Q: The surface to be covered is a largely greasy helical face with polar loops at its edge, on a bacterial Zeta toxin domain-containing protein. The binder is a 66-residue minibinder. What are the two starting sequences, and how do they meet?
Target: MKPEMIVVAGPSGSGKSRYFRVHDFGIASFNVDDRCAELNRGSYRDISAEMRARAQLECQQFIDECTLRRTSFAVETTLRTTIAIEQATRARSAGFAIKMVFVATDNVQSNILRVVLRGLDGGHSAPVQRIVEIYRQSLANLGRALAVFDEIALYDSSAHDQPPRLVRVYRDQRIAFDEPRPPDG
Starting binder: MKKFRRLLRAVVPVLRRLFRRIGRRRGVSPERAEELFESMIEFLEETKSEEVAFEFLSRLKKAANQ

Predicted complex (target, then binder):
């Protein structure tokens, strides 16, 4: 049986950590944010760049060990860079089946409003142009992931406080499932 | 295009007030609220969509009343 690498991906605030927790997949898992909290006395707030860098290094070590031992594993990423795709490429070369669950809203306007309202609530935010840029980077890298991943399942998290809905599955760069979004009403 | 620019000009003061009202209620400085507002206006100017502008206005009015 082939070992599996499962990547849960999507922009921050997409609901991926709420609805697709890597710890719930029944296989080895690593979550950088959870590790940052452990390093920060249990708090997810005010994570230093040093704590995040350490957790990211530990995540890479985790991936390397699972790959060497042929242990199936799950990790989480925003997919704003190609790092997870590079990790998947190496795991694929080591004989892993590579799968992604990608979670996002179906329009950037929802992400903009969520981040802007978070900023107006005193939280971390960014200029709207940067929010759009990160969204575009994530989607562009999703396109790059199509060349590497055996399967990518796309989920729409636009509905407030509801589980994400499966809307598309790609297998070997082809659409294997496509459920049209209901008309906006 | 001329229609969208007239629309935006009419909504800019309303959007600015909504940003400041939401931010003040939530303890955000006027300077921070203005920065977020300006970045949204830049996006709306680039998008040139009446539908997006009305969507943002509607949702921010709703947020301001909560």
């Amino acid at each position: 049986m082939k070992p599996e690498m499962i990547v849960v991906a999507g922009p921050s605030g997409s609901g991926k950590s709420r609805y697709f927790r890597v710890h719930d997949f029944g296989i080895a898992s690593f979550n950088v944010d959870d590790r940052c909290a452990e390093l920060n006395r249990g708090s997810y707030r005010d994570i230093s760049a040093e704590m995040r860098a350490r957790a990211q290094l530990e995540c890479q070590q985790f991936i390397d060990e699972c790959t060497l031992r042929r242990t199936s594993f799950a990790v989480e990423t925003t997919l704003r860079t190609t790092i997870a795709i590079e990790q998947a490429t190496r795991a694929r070369s080591a004989g892993f089946a590579i799968k992604m669950v990608f979670v996002a809203t179906d329009n950037v306007q929802s992400n903009i409003l969520r981040v802007v309202l978070r900023g107006l609530d005193g939280g971390h935010s960014a200029p709207v142009q940067r929010i759009v840029e990160i969204y575009r980077q994530s989607l562009a890298n999703l396109g790059r992931a199509l060349a590497v991943f055996d399967e990518i399942a796309l989920y729409d998290s636009s509905a407030h406080d509801q589980p994400p809905r499966l809307v598309r599955v790609y297998r070997d760069q082809r659409i294997a499932f496509d459920e049209p979004r209901p008309p906006d009403g | 295009m001329k229609k969208f620019r007239r629309l935006l000009r009419a909504v800019v003061p309303v959007l600015r007030r909504l940003f400041r009202r939401i931010g003040r209620r939530r303890g955000v400085s006027p300077e921070r609220a203005e920065e977020l507002f300006e970045s949204m206006i830049e996006f709306l100017e680039e998008t040139k969509s009446e539908e997006v502008a009305f969507e943002f206005l509607s949702r921010l009015k709703k947020a301001a009343n909560q």

A: Three binder helices lie against the target. From helix 1, Phe19, Ile22 and Arg26 reach target residues Val116, Leu120 and Asp121. From helix 2, Leu36 sits at Gly119 and Leu120, Met40 at Val116, and Phe43 among Ile112, Val128 and Val132, while Ser39 hydrogen-bonds to the backbone of Val128. From helix 3, Val52, Phe56, Arg59 and Leu60 cover Gln109, Ile112, Leu113 and Leu117. Nothing here is measured: the structures and every effect on binding are a model's predictions.

Q: Start with the first candidate. Any binding penalty from Phe56→His?

A: Yes, a predicted penalty, so the starting design stays the current lead. Phe56, on helix 3, rests against the target's Gln109, Ile112 and Leu113. With His56 the model no longer settles on a clear placement for the binder. A likely reason is that histidine is smaller and more polar, a poorer match for Ile112 and Leu113.

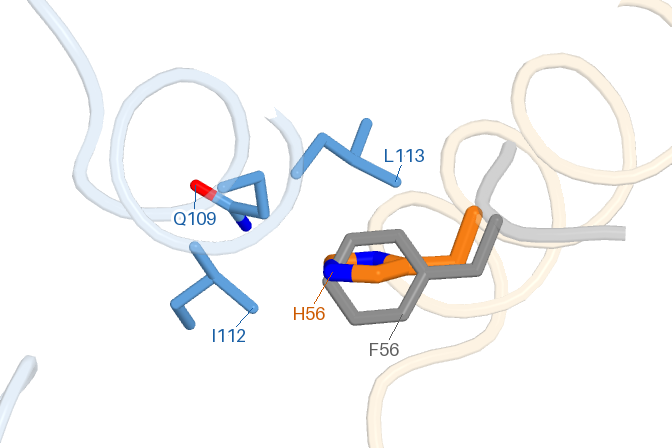
Phe56→His, with the old side chain in gray, the new one in orange and target residues Gln109, Ile112 and Leu113 in blue. Each close-up shows one of several predicted models, with close polar atoms joined by dashes; the text counts only contacts that most of the models share.

Q: Does Leu36→Ile leave the binding affinity of the binder intact?

A: No, affinity is predicted to drop, and the current lead is unchanged. Leu36, on helix 2, covers the target's Gly119 and Leu120; with Ile36 the predicted placement becomes uncertain. Both side chains are greasy and equal in size, so the contacts don't explain the result. The difference in branching may matter.

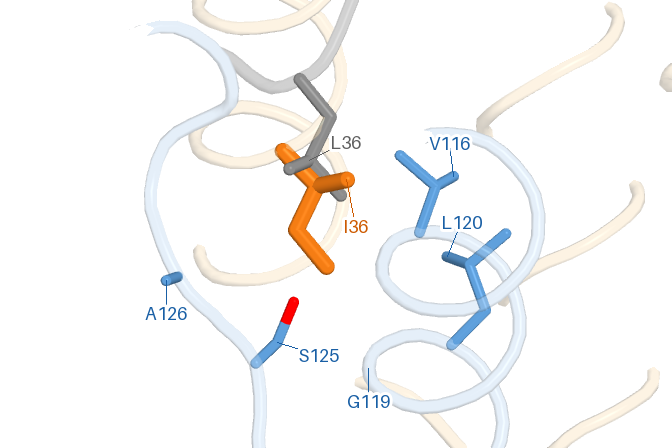
Leu36→Ile, shown with target residues Val116, Gly119, Leu120, Ser125 and Ala126.

Q: If Gly23→Leu and Arg32→Thr were made together, would you call the result a stronger or weaker binder?

A: Weaker, by prediction; the current lead holds. Gly23, on helix 1, only grazes the target's Leu120, and Arg32, on helix 2, only brushes Gly119, Gly123 and Ser125. The model gives no reliable placement for the double variant. The added bulk at 23 or the lost charge at 32 could be to blame, but the pair can't be separated.

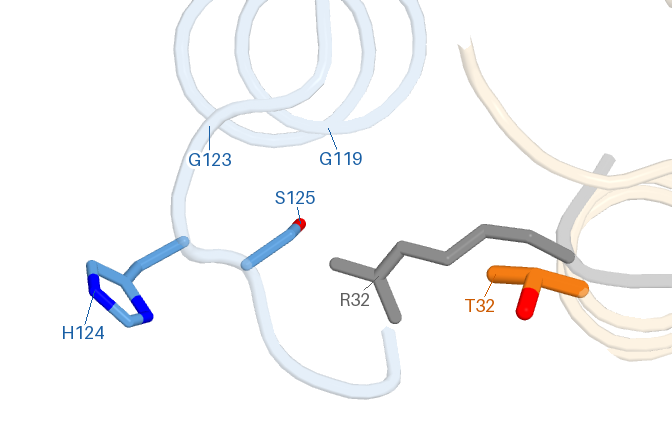
Arg32→Thr, shown with target residues Gly119, Gly123, His124 and Ser125.

Q: What's Arg26→Leu likely to do to binding?

A: Likely diminish it, the model says, so this mutation is not carried forward. Arg26, near the end of helix 1, lies against the target's Leu120 and Asp121. Leu26 could still suit Leu120, but it has no positive charge to offer acidic Asp121, which may be why the predicted interface becomes unclear.

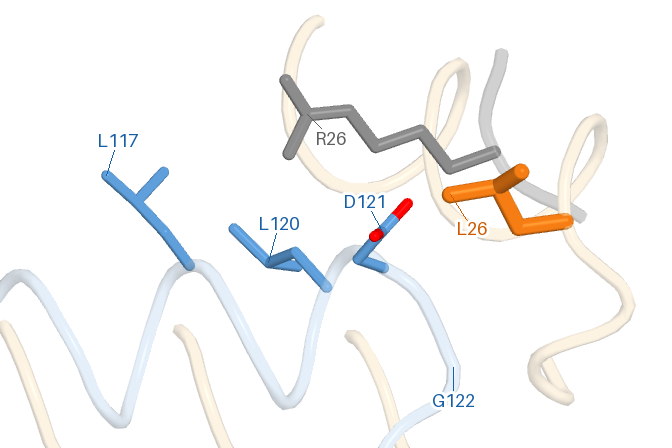
Arg26→Leu, shown with target residues Leu117, Leu120, Asp121 and Gly122.

Q: Any binding penalty from Glu55→Phe?

A: None; it's a predicted bonus, and a large one. This candidate becomes the current lead. Glu55, on helix 3, has no lasting contact with the target, whereas Phe55 lies against Gln109, Ser110 and Leu113. Binder residues Phe43 and Leu60 also pick up Val108 and Leu113 respectively. The gain probably comes from putting a large aromatic side chain where a charged one sat idle.

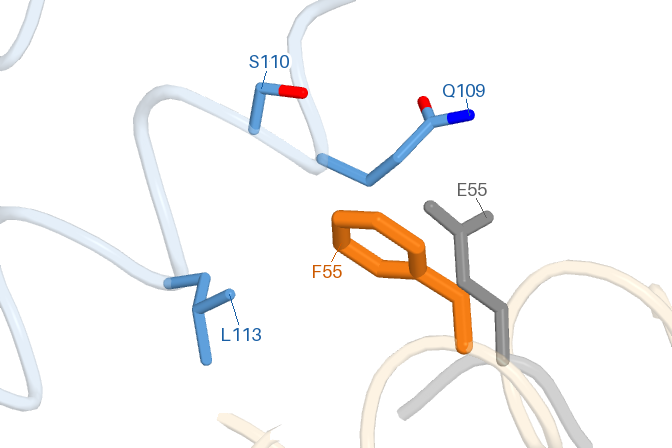
Glu55→Phe, shown with target residues Gln109, Ser110 and Leu113.

Q: Does the pair Arg26→Asn and Arg32→Asp leave the binding affinity of the binder intact?

A: No, affinity is predicted to increase, and the pair joins the current lead. In the lead with Phe55, Arg26 forms a salt bridge with the target's Asp121. Asn26 replaces it with hydrogen bonds to Asp121 and to the backbone of Leu120. Arg32 merely skims Ser125, while Asp32 forms a salt bridge with Arg45, though it also sits near the like-charged Asp46. Some contacts disappear: Met40 with Val116, Phe43 with Val108, and Phe55 with Ser110. The new polar contacts may outweigh those losses, but which mutation helps is unknown.

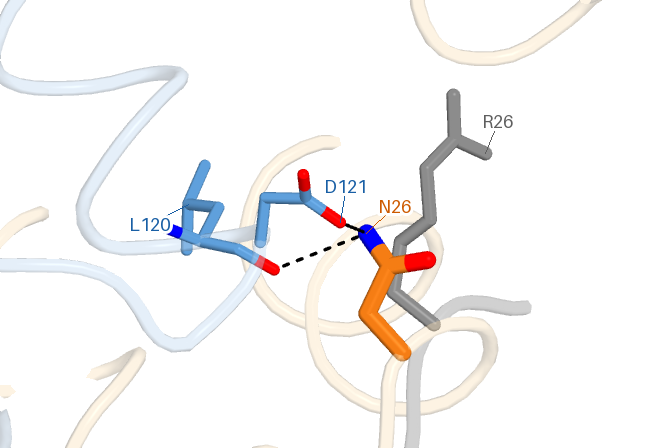
Arg26→Asn, shown with target residues Leu120 and Asp121.

Q: If Arg59→Lys were made, would you call the result a stronger or weaker binder?

A: Neither; it is predicted to be comparable to before, and the current lead keeps Arg59. This helix 3 residue lies along the target's Leu113, and Lys59 does the same. Both side chains are long and positively charged, which probably makes them interchangeable here.

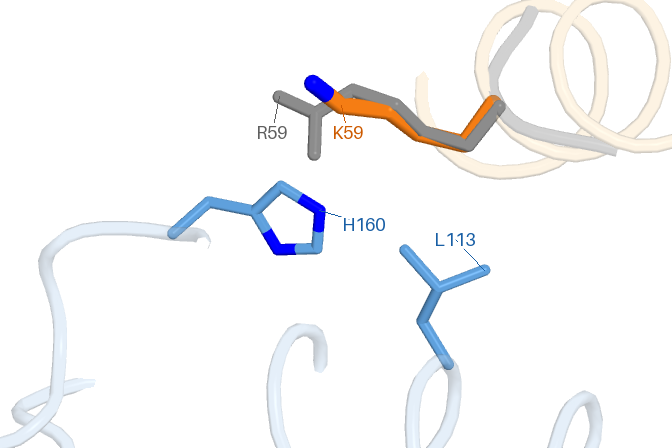
Arg59→Lys, shown with target residues Leu113 and His160.

Q: What's Asp32→Gln likely to do to binding?

A: Likely nothing, according to the model, and Asp32 stays in the current lead. Gln32 gives up the salt bridge with the target's Arg45 and finds no lasting contact in exchange. That bridge therefore seems to add little, perhaps because Asp32 also sits close to acidic Asp46.

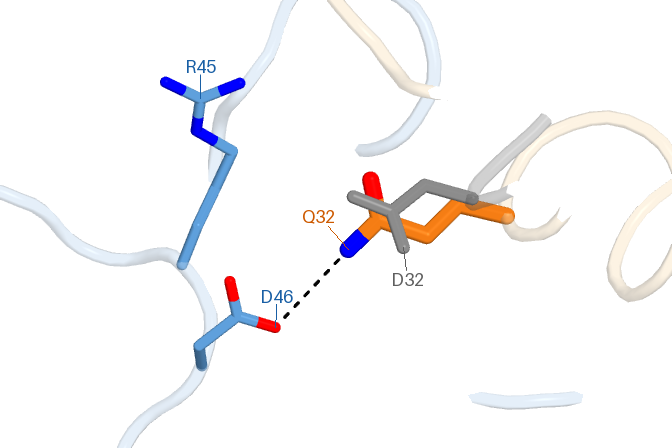
Asp32→Gln, shown with target residues Arg45 and Asp46.

Q: Any binding penalty from Glu42→Leu combined with Phe56→Leu?

A: None predicted, and no bonus either; the current lead stands. Residue 42, on helix 2, just grazes the target's Gln129 before and after. Leu56 keeps Leu113 but loses Gln109 and Ile112. Elsewhere Met40 regains Val116 and Phe55 regains Ser110, which may offset that loss. Since the two mutations come together, neither one's own effect is known.

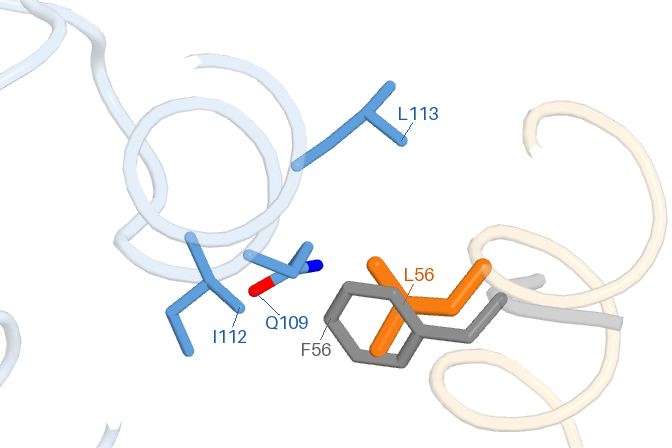
Phe56→Leu, shown with target residues Gln109, Ile112 and Leu113.

Q: Does Asp32→Arg with Phe43→Arg leave the binding affinity of the binder intact?

A: No, affinity is predicted to drop, and by a lot. The current lead is kept. Phe43, in the middle of helix 2, nestles among the target's Ile112, Val128 and Val132, and Asp32 pairs with Arg45. Neither new arginine has a dependable predicted position. Arg43 would bring charge to a greasy site and Arg32 would face another positive charge, so either could contribute.

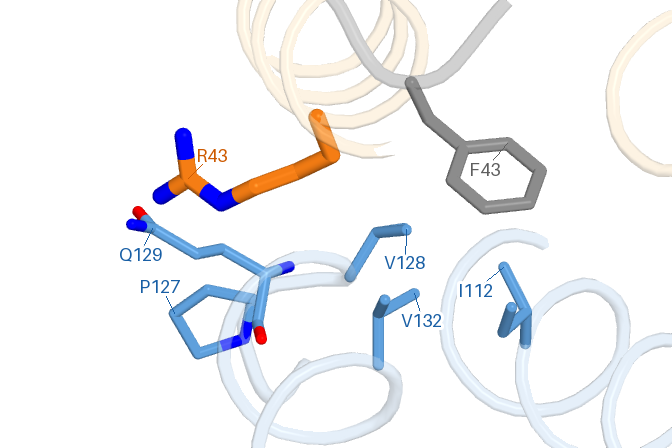
Phe43→Arg, shown with target residues Ile112, Pro127, Val128, Gln129 and Val132.

Q: If Ser39→Asn and Phe55→Met were made, would you call the result a stronger or weaker binder?

A: Much weaker, by prediction, so the current lead remains. Ser39, on helix 2, touches the target's Pro127 and Val128 and hydrogen-bonds to the backbone of Val128; Asn39 loses that bond and only skims the two residues. Met55 loses Phe55's contacts with Gln109 and Leu113. Met40 gains Val116 and Phe43 gains Gln109, apparently too little to compensate. The damage can't be divided between the two mutations.

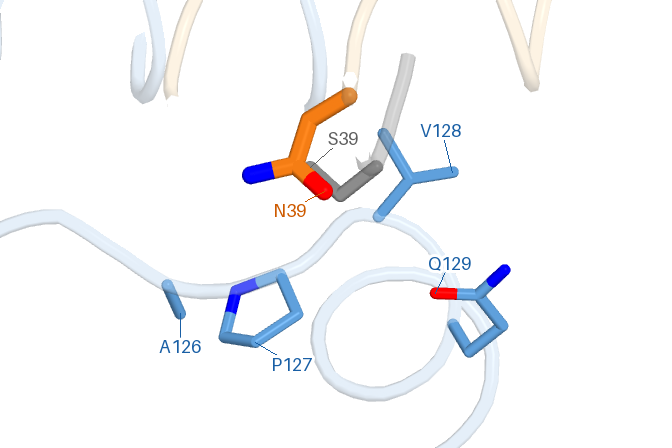
Ser39→Asn, shown with target residues Ala126, Pro127, Val128 and Gln129.

Q: What's Glu42→Asp likely to do to binding?

A: Likely nothing, in the model's view, and the current lead retains Glu42. The glutamate only grazes the target's Gln129, and the shorter Asp42 lets go of it. So slight a contact probably has little to contribute.

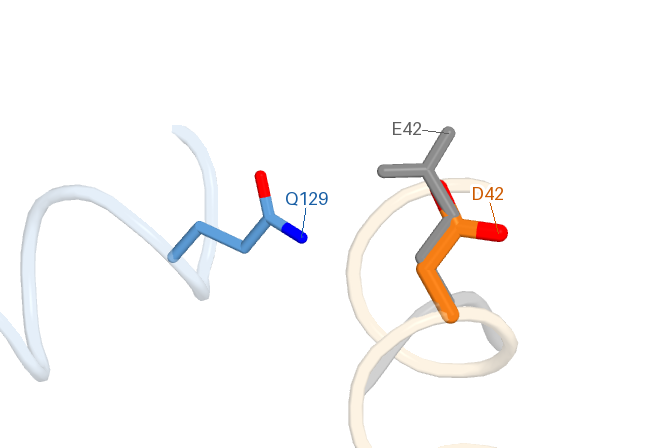
Glu42→Asp, shown with target residue Gln129.

Q: Any binding penalty from Ala33→Ile?

A: None predicted, and no bonus either, so Ala33 stays in the current lead. Ala33, early in helix 2, just reaches the target's Leu120, and the larger Ile33 rests on it more fully. The contacts don't show why this extra greasy contact brings no gain; Leu120 may already be well covered by other binder residues.

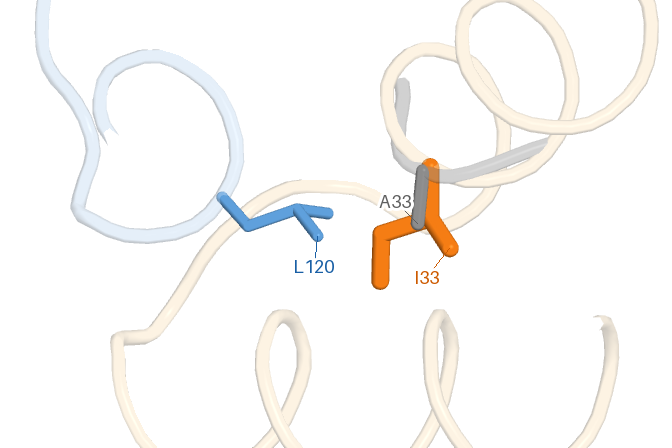
Ala33→Ile, shown with target residue Leu120.

Q: Does Ser39→Glu with Phe43→Arg leave the binding affinity of the binder intact?

A: No, affinity is predicted to drop sharply, and the current lead is unchanged. Ser39 has its hydrogen bond to the backbone of Val128, and Phe43 its contacts with Ile112, Val128 and Val132. With a charged residue at both positions, the model finds no trustworthy placement. Charge probably suits this greasy area badly, though the pair doesn't show which mutation costs more.

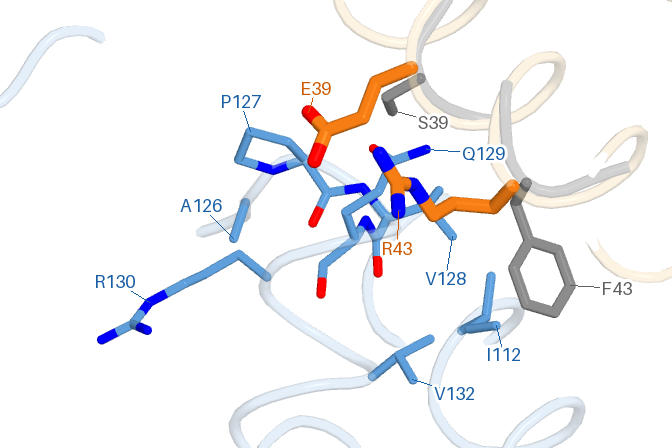
Ser39→Glu and Phe43→Arg, shown with target residues Ile112, Ala126, Pro127, Val128, Gln129, Arg130 and Val132.

Q: If Asn26→Ser and Phe43→Tyr were made, would you call the result a stronger or weaker binder?

A: Stronger, by prediction, and this candidate becomes the current lead. Ser26 keeps the hydrogen bond to the target's Asp121 but loses the one to the backbone of Leu120. Tyr43 keeps Ile112, Val128 and Val132 and adds a hydrogen bond to Gln109, while Phe56 loses Leu113. Tyrosine's mix of aromatic ring and polar group may help, but the pair leaves the credit unassigned.

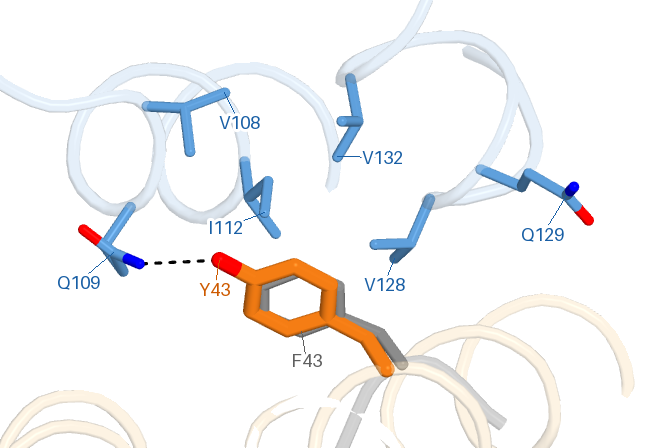
Phe43→Tyr, shown with target residues Val108, Gln109, Ile112, Val128, Gln129 and Val132.

Q: Which design is the overall best, and how does it differ from the start?

A: It is this current lead, predicted to bind far better than the starting design. It carries four changes: Arg26→Ser, Arg32→Asp, Phe43→Tyr and Glu55→Phe.
Final binder: MKKFRRLLRAVVPVLRRLFRRIGRRSGVSPEDAEELFESMIEYLEETKSEEVAFFFLSRLKKAANQ

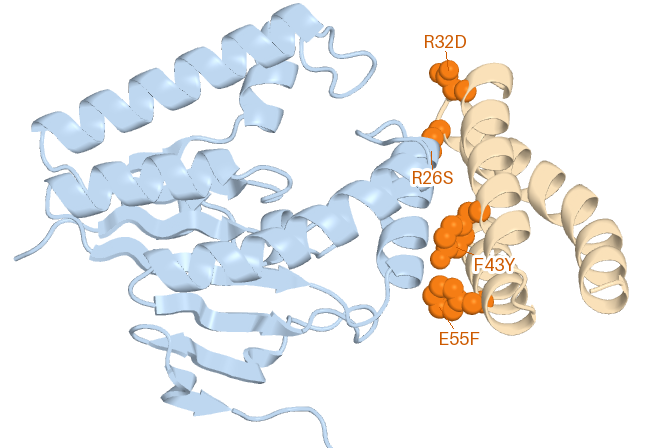
The whole final complex, with the target in pale blue, the binder in pale orange and the side chains that differ from the start as orange spheres.

Q: What does this target want from a binder?

A: The predictions favor greasy side chains over the target's Ile112, Leu113, Val116, Leu117 and Leu120, with polar groups at the edges. Position 55 gives the clearest lesson: Phe alone is far better than Glu. Position 43 favors an aromatic residue, Phe or Tyr; Arg appears there in two much weaker pairs. At 56, Phe is favored over His, while Leu seems tolerable, though it was tried only alongside another mutation. At 36, keep Leu rather than Ile.

Near Asp121, position 26 favors a side chain that can engage the acid: Leu is worse than Arg, while Asn and then Ser arrive in improved pairs. Ser39 is worth keeping for its bond to the backbone of Val128, although both of its replacements came with a second mutation. Position 32 accepts Asp or Gln equally, so its salt bridge with Arg45 looks optional. Positions 33, 42 and 59 tolerate the modest changes tried. Above all, avoid putting charge among Ile112, Val128 and Val132, and don't expect every added contact to improve predicted binding.